Side-chain substitutions in a minibinder against a BrnT family toxin

The target is a BrnT family toxin: MKVETTLYGIRFEWDSEKAATNLRKHGVSFEIAREAFFDPFVRVVEASGENEARDALIGMTREGRLLFVVHIEHTDEIFRLISARPATVAERRLYEDG

The starting design is an 81-residue minibinder: MEEIRVENIYIGLEKVGGKYYFIVEVYDGEIYFSAILPIDRELYREARFAIRMIKGLPEEIKEEHAVVLIKQVFKRVEKSQ

Here is the predicted structure of the unmutated complex.
């Protein structure tokens, strides 16, 4: 089932079953993952070439959790969330070093 | 072309002839600051993303985020030299 939400005028969508699986597997809700998009220090990393134009970001939530969030941009203001998890040590270093 | 104006700050991005630029102007009524910084494609993509997100933020925190973006871009440009 598709979930559609809005945060700060930006629309997010995801599959509810994938969101539930992601929460069980990684302890990260997609509701919280949306916050990482608005981190002023966000890093945007290149997506895998394996599937459609997937992108990833490394960004901090308002509570201070650093996340790695895989998403697809449908338009300038609509993002589909695919997965979200805590950043690894290497990803945190990329975020901190630039 | 992505750009934002908040308070007395202007931030813009340009892509001309395969080259990328970060544009900042700040005017406090007496002092005028203006810079055009050549940036690489990676920094351009990140700045564009950040500008799009800043546009949606509550007005009371937009300026703070714009200032952070400016500082990060200058830091990244300085570090790459």
């Amino acid at each position: 089932m598709k979930v559609e939400t809005t945060l700060y005028g930006i629309r997010f969508e995801w599959d509810s079953e994938k969101a539930a699986t992601n929460l069980r597997k990684h302890g990260v809700s997609f509701e919280i993952a949306r916050e990482a998009f608005f981190d002023p220090f966000v890093r945007v990393v290149e997506a895998s070439g394996e599937n459609e134009a997937r992108d990833a970001l490394i960004g901090m939530t308002r509570e201070g959790r650093l996340l790695f969030v895989v998403h697809i941009e449908h338009t300038d203001e609509i993002f589909r969330l695919i997965s979200a998890r805590p950043a690894t040590v290497a990803e945190r270093r990329l975020y901190e070093d630039g | 072309m992505e750009e934002i104006r908040v308070e007395n700050i202007y931030i813009g991005l340009e892509k001309v002839g395969g080259k990328y630029y970060f544009i900042v102007e700040v005017y406090d009524g007496e002092i005028y600051f203006s810079a055009i910084l050549p940036i690489d494609r990676e920094l351009y993509r990140e700045a564009r993303f950040a500008i799009r997100m800043i546009k949606g933020l509550p007005e009371e925190i937009k300026e703070e985020h714009a200032v952070v973006l400016i500082k990060q871009v200058f830091k990244r440009v300085e570090k790459s030299q």

The site includes nonpolar target residues such as Tyr8, Ile10, Phe37, Phe38 and Phe79, the stretch from Pro40 to Val44 with its charged Arg43, and the acids Glu46, Asp55 and Glu73. The binder faces it with two helices and the loop between them. None of these binders has been made or assayed, so all structures and outcomes are computed. Each candidate is built on the working design, the best so far, and compared with it.

The first candidate, Arg52Leu in helix 1, is predicted to boost binding. The arginine's salt bridge to target Glu73 gives way to leucine packing against target Glu77 and Phe79, while binder Arg48 picks up Glu73. The interface seems to gain nonpolar contact without leaving that acid unpaired, and Leu52 is kept.

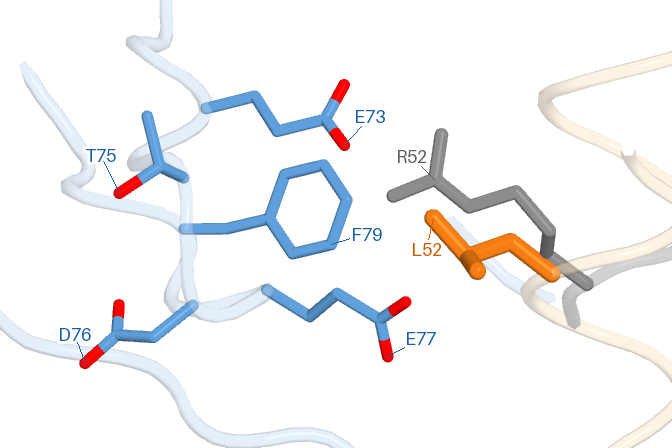
Arg52Leu near target Glu73, Glu77 and Phe79, with the old side chain gray, the new one orange and target residues blue. Here and below, any dashes link polar atoms that lie close in one sampled model; the text counts only contacts that most of the models share.

With Arg41Asn and Glu42Tyr, computed binding goes down. These helix 1 positions lose their salt bridges to target Glu46 and Arg43, respectively, and neither new side chain finds a lasting partner. Lost charge pairing is the likely cost, so both original residues stay.

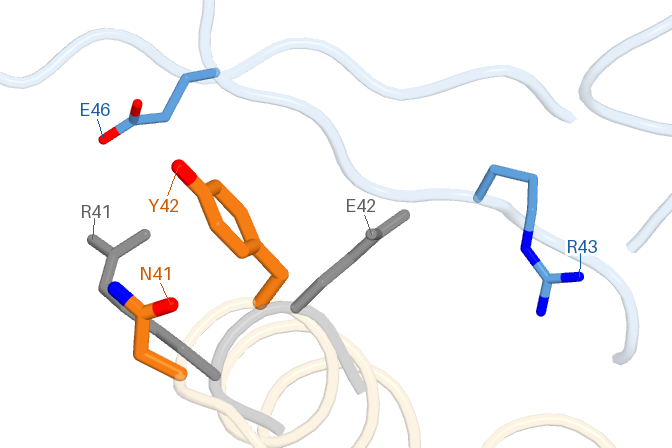
Arg41Asn and Glu42Tyr with target Arg43 and Glu46.

Arg45Lys with Gln72Arg scores above the working design. In helix 1, Arg45 pairs with target Asp55 and only rests against target Glu46, whereas lysine bridges both acids. In helix 2, Arg72 retains the glutamine's contact with target Phe41 and adds hydrogen bonds to the backbone of Pro40 and Val42, despite the nearby positive charge of target Arg43. Either change could supply the gain, and both are carried forward.

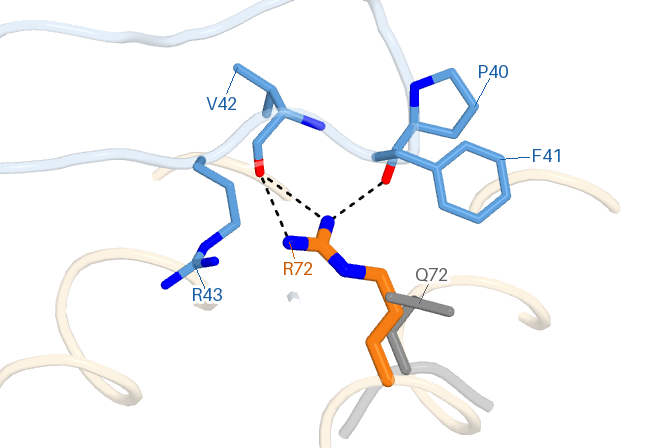
Gln72Arg beside target Pro40 through Arg43.

Changing the same positions again, as Lys45Leu and Arg72Leu, is expected to hurt badly. The binder can no longer be placed reliably on the target, so there are no new contacts to read. Leucine can make neither the salt bridges nor the side-chain hydrogen bonds, which plausibly explains the drop.

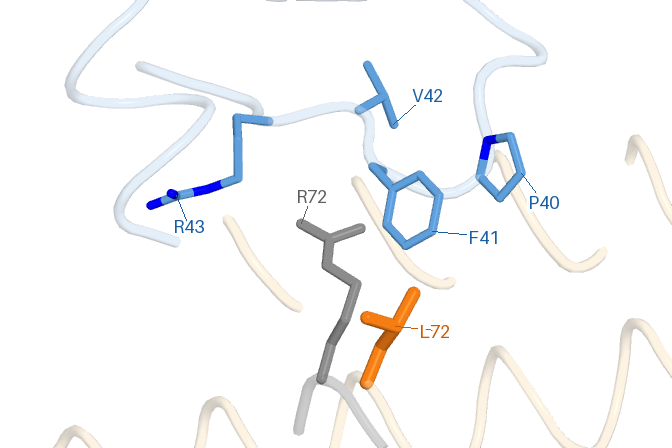
Arg72Leu with target Pro40 through Arg43.

Glu46Lys with Leu57Gln sends computed binding sharply down and leaves the docking uncertain. In the working design, binder Glu46 lies against target Arg43 and Val44 and forms a salt bridge with the arginine, while binder Leu57, in the loop, covers target Tyr8 and Phe38. Charge reversal at the first and added polarity at the second could each do damage.

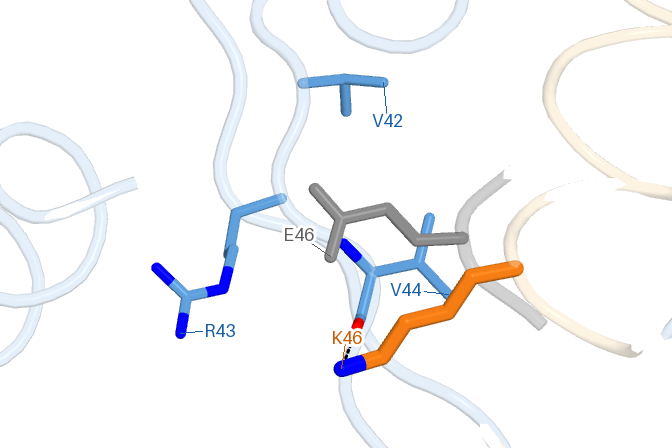
Glu46Lys with target Val42, Arg43 and Val44.

Met53Leu, on its own, scores far below the working design. Methionine reaches from helix 1 to target Ile10, Phe37, Phe38 and Phe79, but leucine keeps only Phe38, and binder Lys45 also loses its bridge to target Glu46. Hydrophobicity alone is apparently insufficient here: the patch seems to need the reach of a flexible, unbranched side chain.

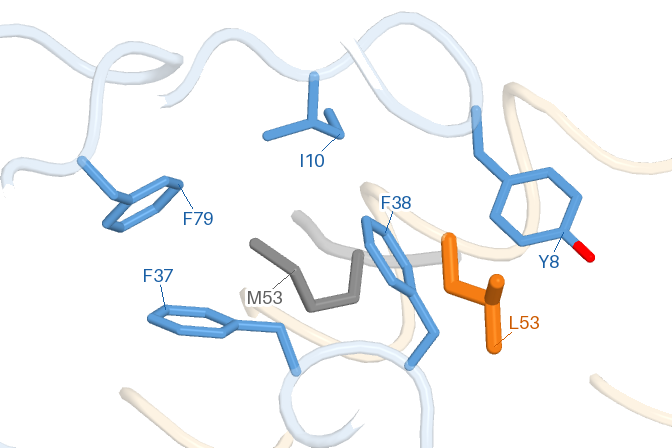
Met53Leu among target Ile10, Phe37, Phe38 and Phe79.

The pair Glu46Trp and Gly56Met is predicted to diminish binding greatly, and no dependable model of the complex emerges. Tryptophan gives up the charge that pairs with target Arg43, and methionine adds bulk where glycine only grazes target Tyr8. The cause could be the lost salt bridge, crowding or both.

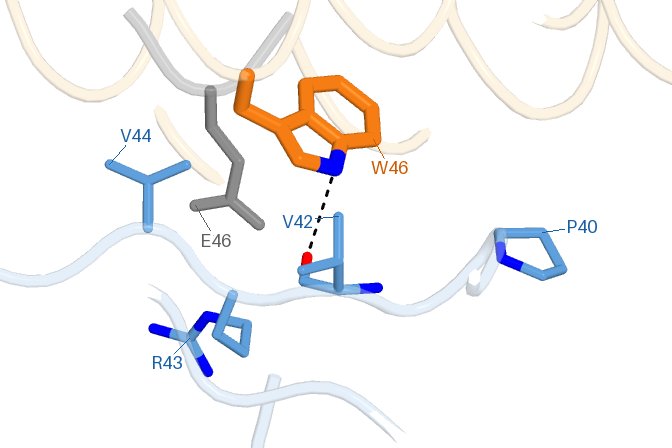
Glu46Trp with target Pro40, Val42, Arg43 and Val44.

Arg72His leaves computed binding about level. Histidine trades the arginine's backbone hydrogen bonds and contact with target Phe41 for packing and a hydrogen bond with target Arg43, which no longer has binder arginines 72 and 76 close by. The gains and losses may cancel, and the working design keeps Arg72.

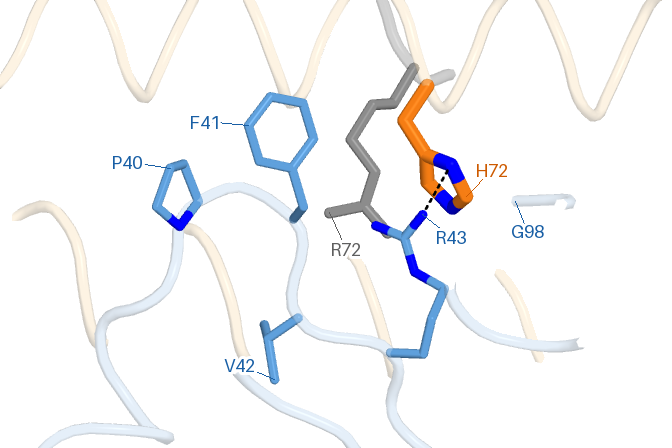
Arg72His near target Pro40, Phe41 and Arg43.

Together, Glu46Met and Arg76Phe are expected to hurt a great deal. Methionine merely brushes target Val42, abandoning the glutamate's hold on Arg43 and Val44. In helix 2, Phe76 removes a positive charge near target Arg43 and leans on Gly98. That looks harmless, so I suspect position 46, though this candidate cannot separate the two.

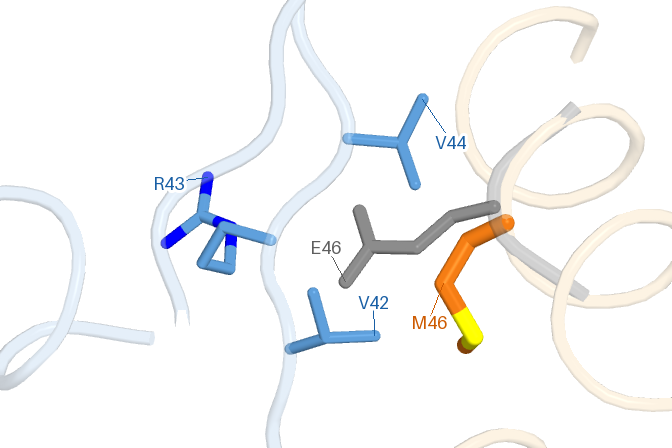
Glu46Met beside target Val42, Arg43 and Val44.

For Glu46Ser with Phe49Ile, computed binding falls steeply. Serine hydrogen-bonds to the backbone of target Val44 but cannot replace the salt bridge to Arg43. Binder Phe49, in helix 1, spans target Phe37, Val42, Val44, Leu57 and Phe79, and the smaller isoleucine lets go of Phe37 and Leu57. Both losses probably contribute.

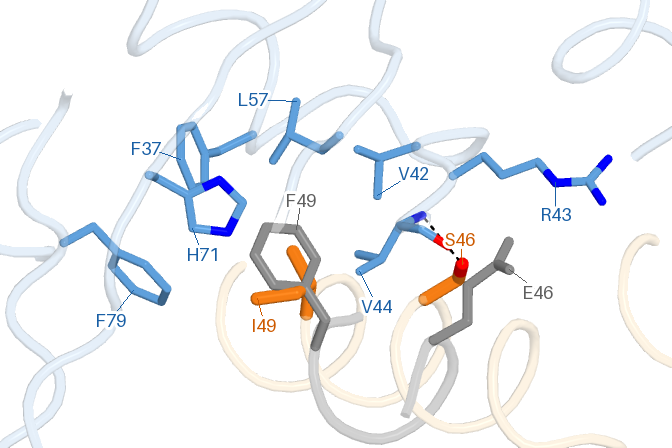
Phe49Ile and Glu46Ser with target Phe37, Arg43, Val44, Leu57 and Phe79.

Lys45Arg combined with Val68Ala scores well below the working design. The restored arginine bridges target Asp55 but not target Glu46. In helix 2, Val68 sits against target Pro40 and Phe41, whereas alanine hardly reaches Pro40, and binder Arg72 slips off Phe41 as well. The valine may therefore support its neighbor's packing along with its own.

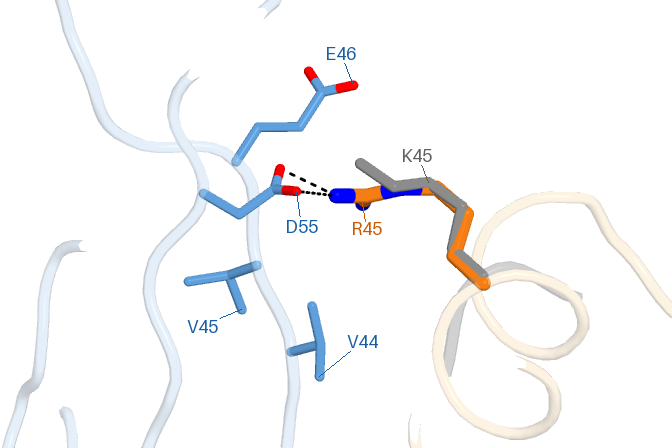
Lys45Arg near target Glu46 and Asp55.

The single substitution Leu57Lys is predicted to diminish binding severely. Lysine makes no persistent contact where leucine covers target Tyr8 and Phe38. The disturbance also spreads: binder Pro58 leaves target Tyr8, Met53 leaves target Phe79, and Lys45 loses its bridge to target Glu46. A nonpolar residue here appears to help seat both the loop and helix 1.

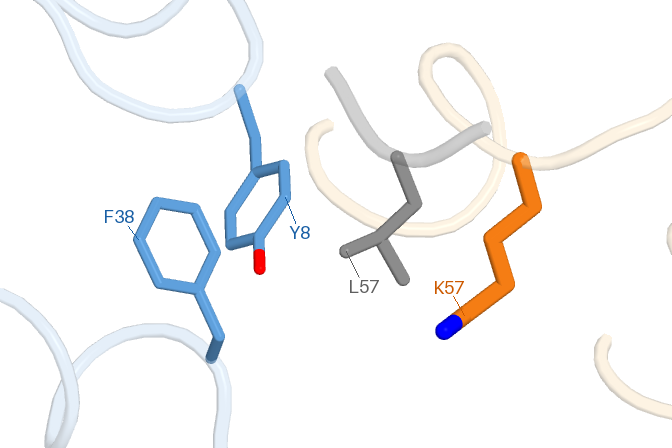
Leu57Lys with target Tyr8 and Phe38.

Lys45Arg returns alongside Phe49Asn, and computed binding drops heavily, with no trustworthy placement of the binder. A small polar amide is a poor stand-in for a ring lying among the target's valines and phenylalanines. That is the likelier cause, although giving up the lysine that pairs with target Glu46 and Asp55 may add to it.

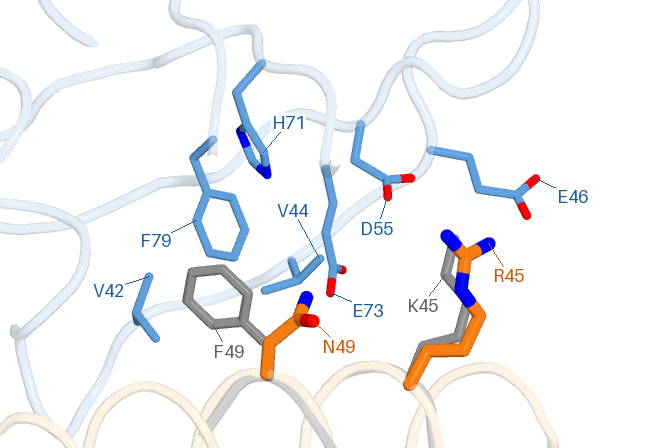
Phe49Asn and Lys45Arg laid onto the earlier design's pose, near target Val42, Val44, Glu46, Asp55 and Phe79.

Met53Glu with Lys79Ala is expected to hurt greatly, and again the binding mode is unresolved. Glutamate would bring a charge into the methionine's nonpolar patch, where shedding water is costly. Alanine also removes the helix 2 lysine's hydrogen bond to the backbone of target Asp97, so the blame may be shared.

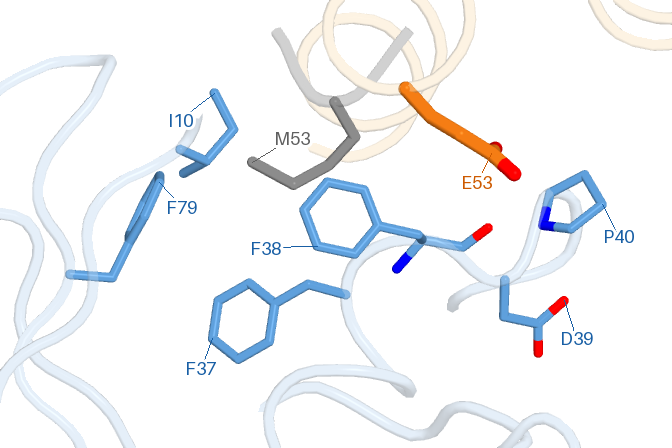
Met53Glu among target Ile10, Phe37, Phe38 and Phe79.

With Ala50Lys and Gly56Ala, both in helix 1, computed binding goes up. Ala50 has no regular partner, but lysine lies along target Val42 and hydrogen-bonds to the backbone of Pro40. The new methyl at 56 turns a glancing contact with target Tyr8 into packing against Tyr8 and Ile10, and may steady the helix too. Binder Glu46 and Lys75 gain hydrogen bonds to the target backbone at Val44 and Asp97, respectively, and Arg72 shifts one from Pro40 to Phe41. Neither substitution is tried alone, and both join the working design.

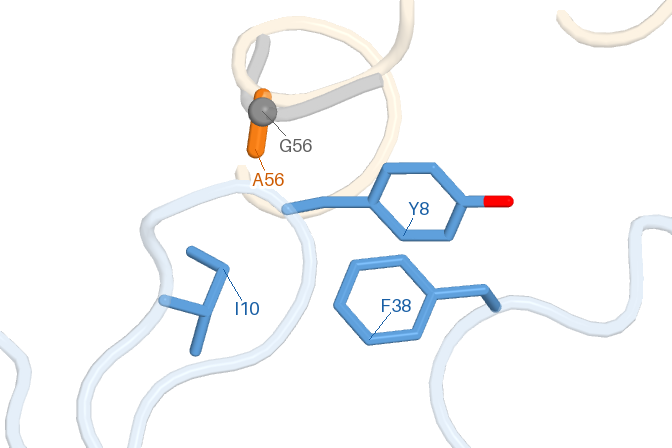
Gly56Ala near target Tyr8, Ile10 and Phe38.

Arg41His scores about the same as this new working design and is not adopted. The salt bridge to target Glu46 disappears with nothing in its place. It seems dispensable, perhaps because binder Lys45 pairs with the same acid.

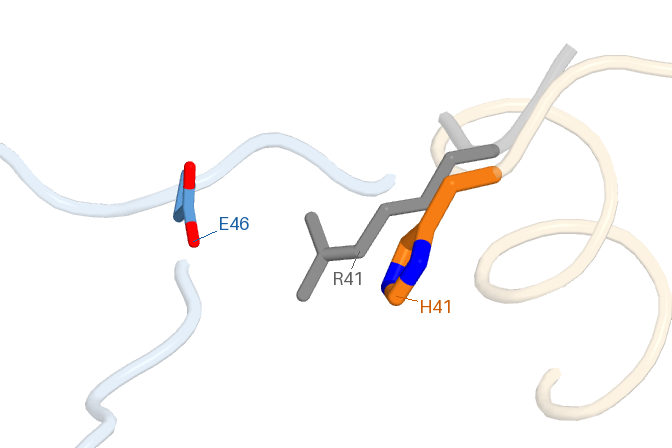
Arg41His with target Glu46.

Lys50Thr with Val68Ile makes little difference to computed binding. Threonine loses the bond to target Pro40 and only skims Val42, while isoleucine preserves the valine's packing against target Pro40 and Phe41. Hydrogen bonds to the target backbone rearrange, perhaps in compensation: binder Arg72 returns from Phe41 to Pro40 and Lys79 replaces Lys75 at Asp97, though Arg76 loses its bond to Gly98. Lys50 and Val68 stay.

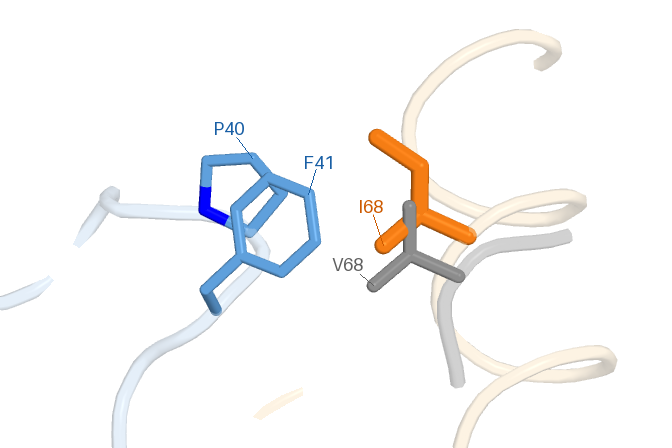
Val68Ile beside target Pro40 and Phe41.

Arg41Asn with Leu57His scores far below the working design. Asparagine drops the bridge to target Glu46, histidine keeps target Phe38 but loses Tyr8, and binder Leu52 comes away from target Glu77. Since Arg41His sheds the same bridge at no evident cost, position 57 is the likelier source of the loss.

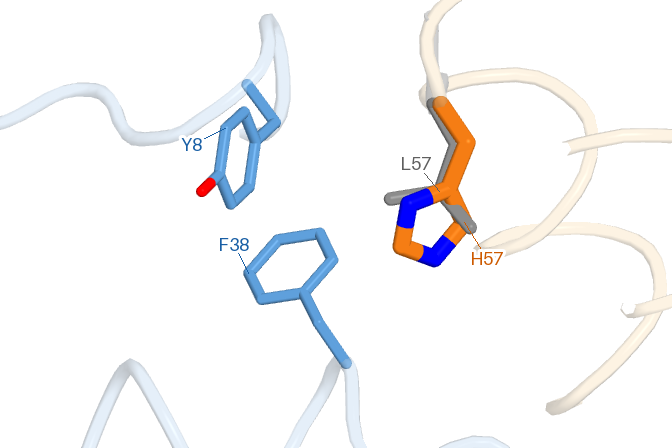
Leu57His with target Tyr8 and Phe38.

The best design overall carries Arg45Lys, Ala50Lys, Arg52Leu, Gly56Ala and Gln72Arg. It scores far above the start, and its interface is predicted with confidence.

Its sequence is: MEEIRVENIYIGLEKVGGKYYFIVEVYDGEIYFSAILPIDRELYKEARFKILMIKALPEEIKEEHAVVLIKRVFKRVEKSQ

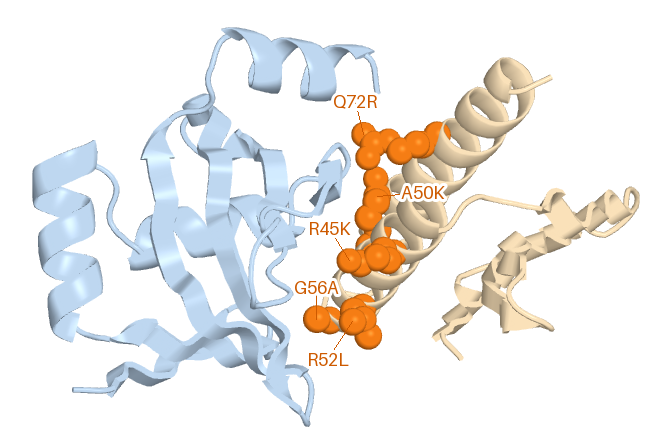
The final complex, with the target pale blue, the binder pale orange and side chains that differ from the start as orange spheres.

Against this target, the predictions favor a closely fitted nonpolar core. The clearest evidence is for binder Met53, reaching to target Ile10, Phe37, Phe38 and Phe79, and binder Leu57, covering target Tyr8 and Phe38. Leucine is also preferred to arginine at binder position 52. Paired substitutions suggest keeping an aromatic ring at 49, a small alanine at 56, and valine or isoleucine at 68.

Around that core, they favor polar side chains with specific partners: glutamate at binder position 46 for target Arg43, and lysine at 45 for target Glu46 and Asp55. Every candidate replacing binder Glu46 fares much worse, though each carries a second change. Binder Lys50 and Arg72 reach the target backbone from Pro40 to Val42, with some latitude, since threonine at 50 (alongside Ile68) and histidine at 72 are tolerated, as is histidine at 41. The changes to avoid, on these predictions, are putting polar or charged groups into the core, shortening the side chains that fill it, and swapping the charged residues at 45, 46 and 72 for nonpolar ones.